Engineer: The starting design is a nanobody against nicotinamidase from Malacoplasma iowae. How does it sit?

Target: MSENKVNKFYKENSALIVVDMQNDFYVGGSLEVNGIQNILKPLKILIEKAILENVKIIFTKDNHPSNHISFSKWPKHCIKSTFGSLIIDDLNQYKKDLIVHKGEEKDIENYSCFFNGNDFSELKYFLENNKINNLYFCGVAGEYCVKFSALDAKKFNFNVFLIKNAICCIDKTFDLNLIDKEIKVI

Nanobody: QVQLQESGGGLVQPGGSLRLSCAASGFTVSDYDMSWVRQAPGEGREWVSSILKNRGITFYAKSVKGRFTIARDNVKNTLYLLMDSLKSDDTAVYYCAKYDEDSDSLLVSWGQGTQVTVSS

Backbone model:
């Protein structure tokens, strides 16, 4: 009789990083990423696999003051202590080993989840303390927060994976494979 | 050496139209995210519209969507704001802005502004 194999998705010493799945980027939000609803199911599958495989699950959030510099370029979004800044309700049931805040200083844009203002965010310290060296990224937007987070992760010598079917780009022609030769798109 | 010079403002009646121009030098407009931002007397700056680099995906403030169009001309290296159905609430100084971004910083370059006044 055929054997039942449980194939692990994540490498040893991995974390799943769910980038900016917040109400203002979601359907009906002030800065909705068009088509974002299509990544919800793949994203839930990734989180559930991470739970089964004991992989750390990290969520990142834009968390802006009301007068943030990004509002000269983007609609007001993800203002701290507002509904728009909250992680979407569909993902609230999942455990989160860390929630990383970024973009909290008025005059500084932080696309990368490794920074908050002029300082490192909590992320790098958490990853080092847990001896994580493989990072799997999903979420939004592919050519902004996901891209810049992935590039910083590579700069800090992590092995970086972008999970294509769980990443949503503002520009649908954006090719994740072109971000960096050593970053793997799966 | 980055310079942005807005023009095309003026006095117009409600329901009228204007085209604002932002002539750029020192960079190619299609290589950068660009925006229009306005400031009414005694108010803070209010975002109006953005056009993203390369393919030129556009975004609009709710208050101007359907009435204003952001565009660029890569031959003239100029950003435009086409304003239709103008209202008194559109009275402001209009600025164009250029964004230069990386993972941990944002540099914003501003123009000098052009006055739009909507009154009967």
């Amino acid at each position: 009789m055929s054997e039942n194999k449980v194939n692990k998705f994540y490498k040893e010493n991995s974390a799943l990083i769910v980038v900016d799945m917040q109400n203002d980027f979601y359907v009906g939000g002030s800065l909705e990423v068009n088509g974002i609803q299509n990544i919800l199911k793949p994203l839930k599958i990734l989180i559930e696999k991470a739970i089964l495989e004991n992989v750390k699950i990290i969520f990142t959030k834009d968390n802006h003051p009301s007068n943030h510099i990004s509002f000269s370029k983007w609609p007001k979004h993800c203002i701290k202590s507002t509904f728009g800044s909250l992680i979407i309700d569909d993902l609230n049931q999942y455990k989160k080993d860390l929630i990383v805040h970024k973009g909290e200083e008025k005059d500084i844009e932080n696309y990368s989840c490794f920074f908050n203002g002029n300082d490192f965010s909590e992320l790098k310290y958490f990853l080092e303390n847990n001896k994580i060296n493989n990072l799997y990224f999903c979420g939004v937007a592919g050519e902004y927060c996901v891209k810049f987070s992935a590039l910083d992760a590579k700069k800090f010598n992590f092995n970086v994976f972008l999970i294509k079917n769980a990443i949503c780009c503002i520009d649908k022609t954006f090719d994740l494979n072109l971000i960096d030769k050593e970053i793997k798109v799966i | 050496q980055v310079q942005l010079q807005e023009s095309g403002g003026g006095l117009v009646q409600p329901g009228g139209s204007l085209r604002l121009s932002c002539a750029a030098s020192g960079f190619t407009v299609s290589d950068y995210d660009m925006s229009w931002v306005r400031q009414a007397p005694g108010e803070g700056r209010e975002w109006v519209s953005s056009i993203l680099k390369n393919r030129g995906i556009t975004f609009y403030a709710k208050s101007v969507k359907g009435r204003f169009t952001i565009a660029r001309d890569n031959v003239k290296n100029t950003l435009y704001l086409l304003m239709d159905s103008l209202k008194s609430d559109d009275t402001a100084v209009y600025y164009c802005a250029k964004y230069d971004e990386d993972s941990d910083s944002l540099l914003v370059s501003w123009g000098q502004g052009t006055q739009v006044t909507v009154s009967s």

Analyst: Every structure and outcome here is predicted, and none is measured. Numbering runs sequentially along each chain, without an antibody scheme.

The nanobody gathers around the target's Ser72, Lys73 and Trp74, using all three CDR loops and its framework residues Val37, Trp47 and Trp110. CDR2 also reaches the target loop carrying Ile170 and Asp171, while CDR3 meets the target's Glu109, Tyr111, Phe115 and Phe148.

Engineer: The first trial swaps Ser50 to Tyr in CDR2. What happens?

Analyst: It ranks far worse than the start. Ser50 hydrogen-bonds to the backbone of target Lys73, whereas the variant has no reliable pose. A bulky ring probably cannot fit where the small hydroxyl sits.

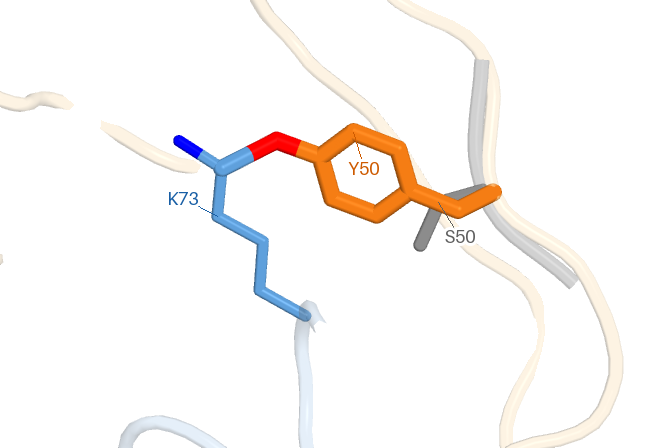
Ser50 to Tyr beside target Lys73, with the old side chain gray, the new one orange and the target blue. Only one of the repeated predictions is pictured each time, with dashes for its possible hydrogen bonds; the discussion ignores those that don't recur across predictions.

Engineer: What about Leu52 to Asp, also in CDR2?

Analyst: Computed binding goes down sharply. Leu52 rests against target Trp74, and with aspartate the model cannot place the nanobody confidently. The likely cost is putting a charge against a surface suited to a hydrophobic partner.

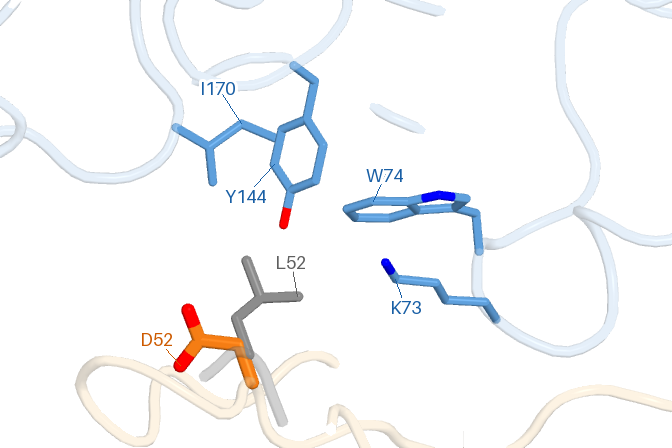
Leu52 to Asp, with target Lys73, Trp74, Tyr144 and Ile170.

Engineer: And Arg55 to Gln, further along that loop?

Analyst: That is a predicted loss. Arg55 lies against the target's Asp171 and Thr173, forming a salt bridge with the aspartate. The variant's pose is uncertain, but neutral glutamine cannot supply that charge pairing, which may explain the result.

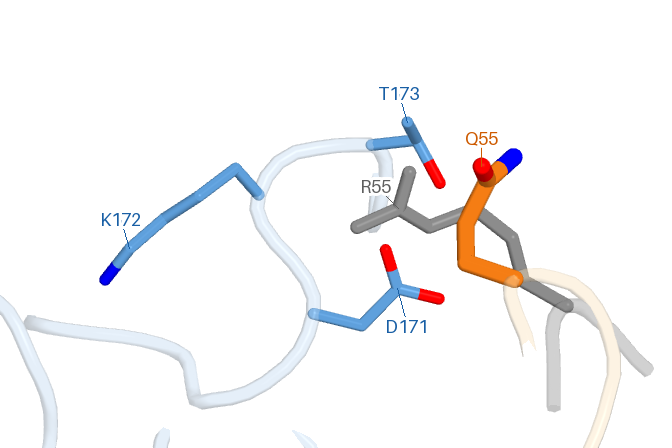
Arg55 to Gln near target Asp171, Lys172 and Thr173.

Engineer: How does Arg55 to Asn fare?

Analyst: It also ranks worse than the start, with no dependable pose. Asparagine is neutral and shorter still, so arginine's charge, its reach toward target Asp171, or both may matter.

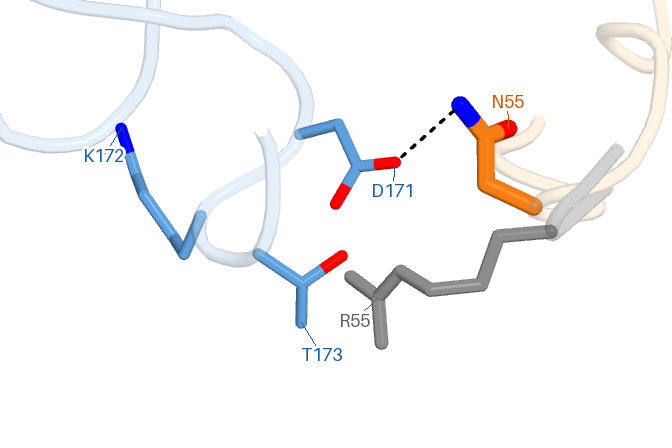
Arg55 to Asn near target Asp171, Lys172 and Thr173.

Engineer: Suppose Asp33 to Thr in CDR1 comes with Leu106 to Ile in CDR3.

Analyst: The pair is less likely to bind, by the model. Asp33 makes a salt bridge with target Lys73 and a hydrogen bond to target Tyr144, while Leu106 leans on target Glu109. The variant finds no clear placement. Losing the negative charge is a plausible cause, but neither swap is tested alone.

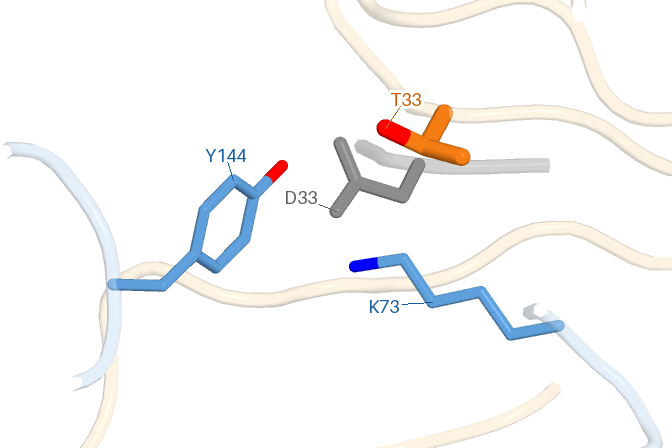
Asp33 to Thr, with target Lys73 and Tyr144.

Engineer: What about Arg55 to Tyr together with Ser105 to Lys in CDR3?

Analyst: The predicted loss is large. Ser105 has no consistent target contact to give up, but tyrosine cannot replace Arg55's salt bridge to target Asp171. That fits the other swaps at 55, although without a trustworthy pose the lysine's share is unknown.

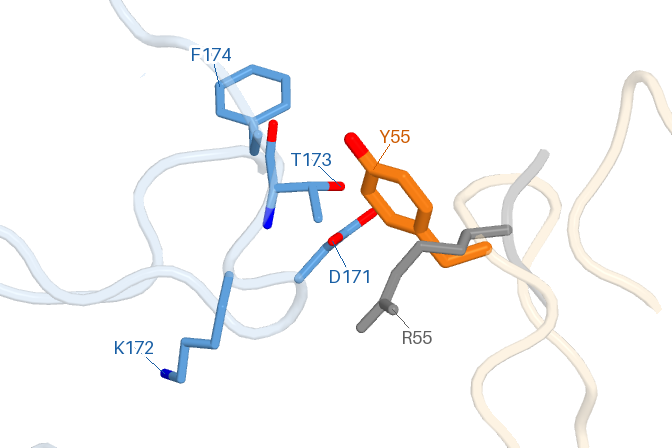
Arg55 to Tyr, laid onto the earlier design's pose, with target Asp171, Lys172, Thr173 and Phe174.

Engineer: How does Phe59 to Tyr in CDR2 do?

Analyst: It is computed to be unfavorable. Phe59 sits against the target's Leu31, Trp74 and Ile170, and the tyrosine variant has no settled pose. Only a hydroxyl is added, which suggests that this hydrophobic patch has little room or no partner for it.

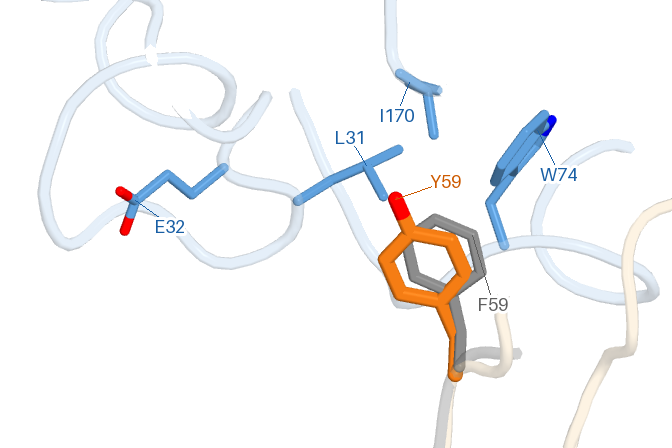
Phe59 to Tyr among target Leu31, Glu32, Trp74 and Ile170.

Engineer: And Asp104 to Arg in CDR3?

Analyst: Computed binding goes up, and this variant replaces the start as the incumbent. Both side chains lie against target Phe115, and the nanobody's Ser103 gains a backbone-to-backbone hydrogen bond with target Tyr111. Arginine may suit an aromatic neighbor better, and a positive charge may be more comfortable near target Glu109, though no new salt bridge appears.

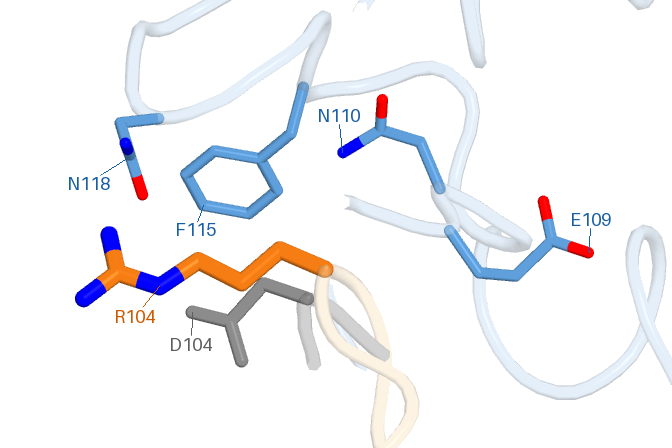
Asp104 to Arg, with target Glu109, Asn110, Phe115 and Asn118.

Engineer: With Arg104 kept, what comes of Asn54 to Tyr in CDR2 plus Glu101 to Pro in CDR3?

Analyst: A large predicted gain, so both join the incumbent. Asn54 has no lasting contact, whereas Tyr54 nestles against the target's Glu143, Tyr144, Asp171 and Phe174, hydrogen-bonding to its Lys147 and the backbone of its Glu143.

Pro101 gives up glutamate's salt bridge to target Lys73 and hydrogen bond to target Tyr111, but stays against Tyr111 and adds target Phe148. Elsewhere, the nanobody's Asp33 now presses on target Tyr144 and its Arg104 gains a backbone hydrogen bond with target Asn110, while its Tyr99 and Ser103 lose hydrogen bonds to the target's backbone. The added packing plausibly outweighs those losses, but the credit belongs to the pair.

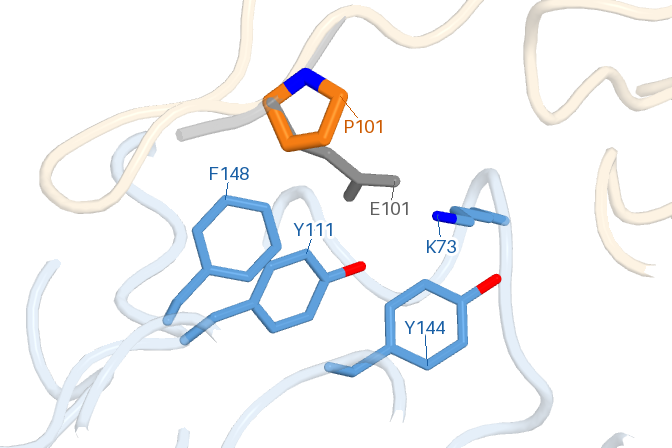
Glu101 to Pro, with target Lys73, Tyr111, Tyr144 and Phe148.

Engineer: What about Tyr99 to Glu with Leu106 to Lys, both in CDR3?

Analyst: That ranks far worse than the incumbent. Tyr99 covers the target's Ser72 and Lys73 and hydrogen-bonds to Ser72, while Leu106 meets target Glu109. The new charges look complementary to Lys73 and Glu109, yet no convincing pose emerges. They may not repay the lost packing and the cost of shedding water.

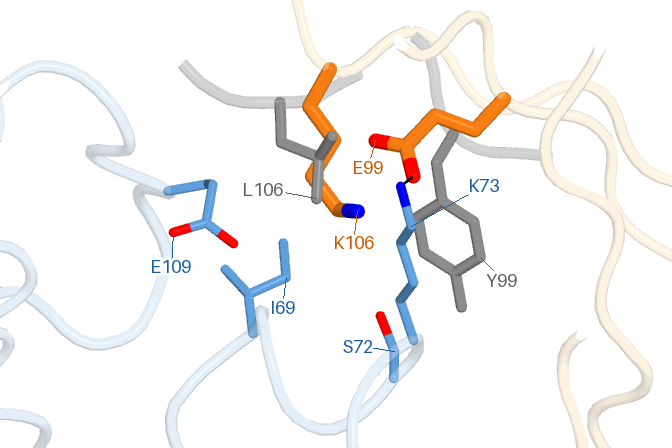
Tyr99 to Glu and Leu106 to Lys, with target Ile69, Ser72, Lys73 and Glu109.

Engineer: How does Ser105 to Phe fare on its own?

Analyst: The ranking is about the same, and the incumbent stays. Either residue only grazes the target's Ile108 and Glu109, so the ring seems to find little extra surface to cover.

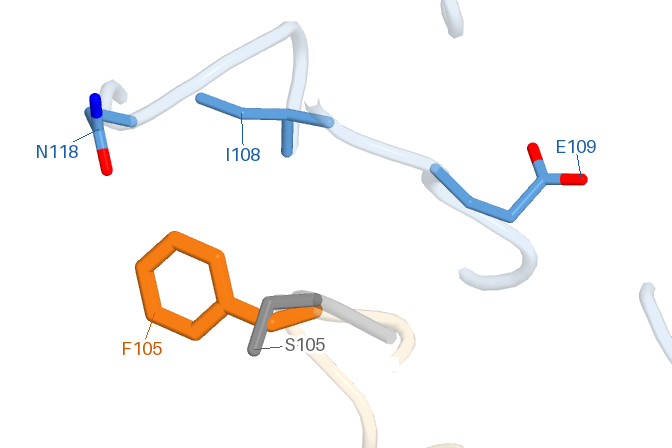
Ser105 to Phe near target Ile108, Glu109 and Asn118.

Engineer: Take Pro101 to Trp with Val108 to Phe, both in CDR3. What follows?

Analyst: Computed binding goes down steeply. Trp101 keeps proline's contacts with the target's Tyr111 and Phe148 and adds its Tyr144, while Phe108 meets target Ile69 as valine does. The nanobody's Arg104, however, loses its backbone hydrogen bond with target Asn110. These contacts hardly explain so large a drop; the added bulk or the loss of proline's rigidity may disturb the loop.

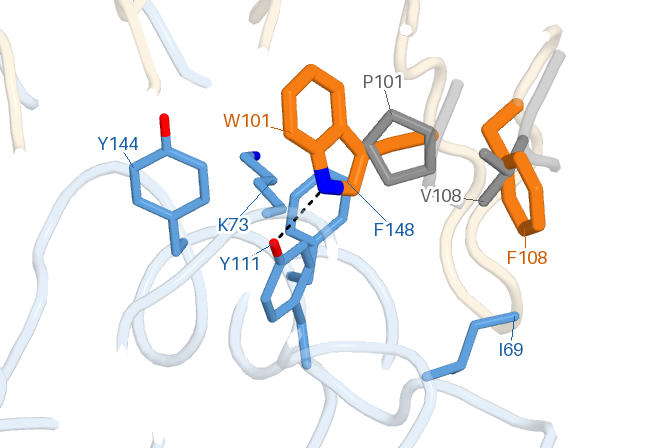
Pro101 to Trp and Val108 to Phe, with target Ile69, Lys73, Tyr111, Tyr144 and Phe148.

Engineer: And Tyr99 to Phe with Asp102 to Ser, in the same loop?

Analyst: This design is more likely to bind, by the model, and becomes the incumbent. Phe99 still covers the target's Ser72 and Lys73, without tyrosine's hydrogen bonds to Ser72. Position 102 only brushes target Phe148 before and after. The hydroxyl at 99 appears dispensable here, but the contacts do not explain the gain, and neither swap is isolated.

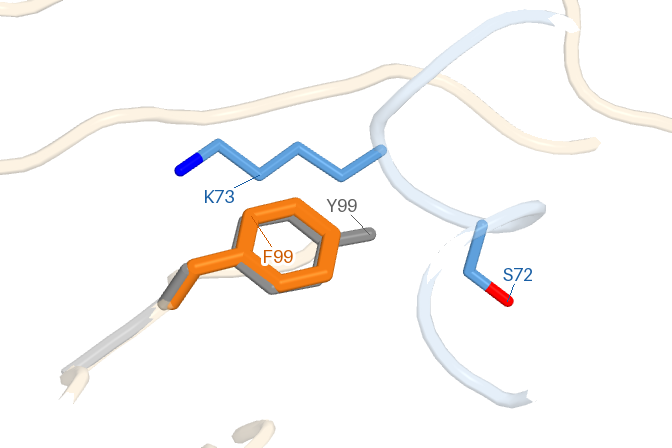
Tyr99 to Phe beside target Ser72 and Lys73.

Engineer: What happens with Ile57 to Val in CDR2 and Phe99 to Ile?

Analyst: They are computed to be strongly unfavorable. Ile57 rests on the target's Ile170 and Asp171, and Phe99 on its Ser72 and Lys73. The variant cannot be placed with confidence. Both side chains shrink, so poorer packing at either site could be responsible.

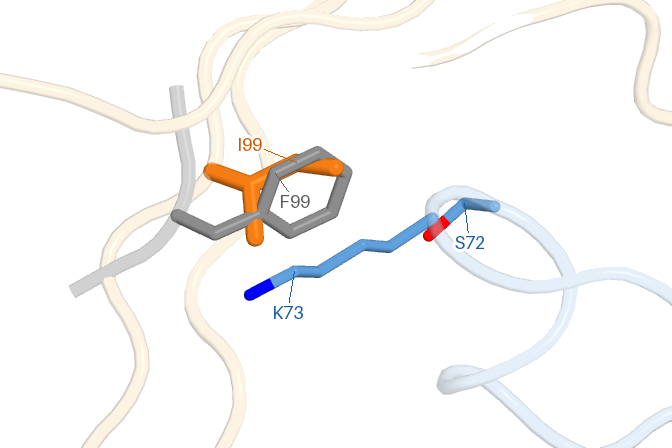
Phe99 to Ile beside target Ser72 and Lys73.

Engineer: What about Ile57 to Phe with Ser103 to Leu in CDR3?

Analyst: That trial ranks far worse. Phe57 keeps isoleucine's contacts with the target's Ile170 and Asp171. In the incumbent, Ser103 makes a backbone-to-backbone hydrogen bond with target Ser112; Leu103 loses it and merely skims the target's Asp152 and Lys155. Leucine may displace the loop, though the larger ring at 57 could also contribute.

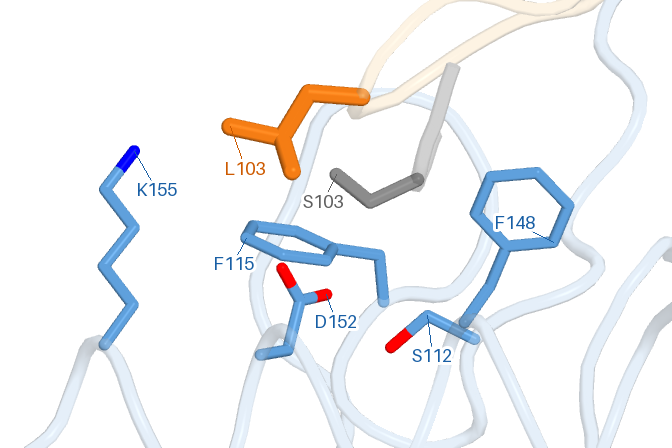
Ser103 to Leu, with target Ser112, Phe115, Phe148, Asp152 and Lys155.

Engineer: Which design ranks best overall?

Analyst: The one carrying Asn54 to Tyr, Tyr99 to Phe, Glu101 to Pro, Asp102 to Ser and Asp104 to Arg. It ranks far better than the start, with a confidently predicted interface.

Its sequence is: QVQLQESGGGLVQPGGSLRLSCAASGFTVSDYDMSWVRQAPGEGREWVSSILKYRGITFYAKSVKGRFTIARDNVKNTLYLLMDSLKSDDTAVYYCAKFDPSSRSLLVSWGQGTQVTVSS

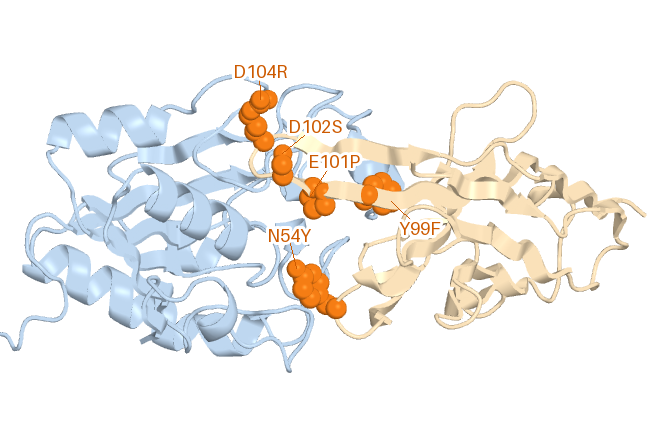
The whole final complex, with the target pale blue, the nanobody pale orange and the side chains that differ from the start as orange spheres.

Engineer: So what does this target want from a binder?

Analyst: The predictions favor a close fit around the target's Ser72, Lys73 and Trp74. The nanobody supplies an acidic Asp33, small hydrogen-bonding Ser35 and Ser50, hydrophobic Leu52 and Phe59, and an aromatic ring at 99, supported by its framework's Val37, Trp47 and Trp110.

Around that core, they favor Tyr54 together with Pro101 against the target's aromatic residues, and Arg104 against target Phe115. The nanobody's Arg55 and Ile57 cover the target loop around Asp171, although the best design shows packing there without the salt bridge. Its Ser103 and Ser105 pair with the target's backbone.

They disfavor bulk at binder position 50, an acid at 52, a hydroxyl on the ring at 59 and the neutral replacements tried at 55. Paired swaps add more tentative warnings against losing the acid at 33 or the ring at 99, resizing 57, replacing Leu106, and enlarging 101, 103 or 108.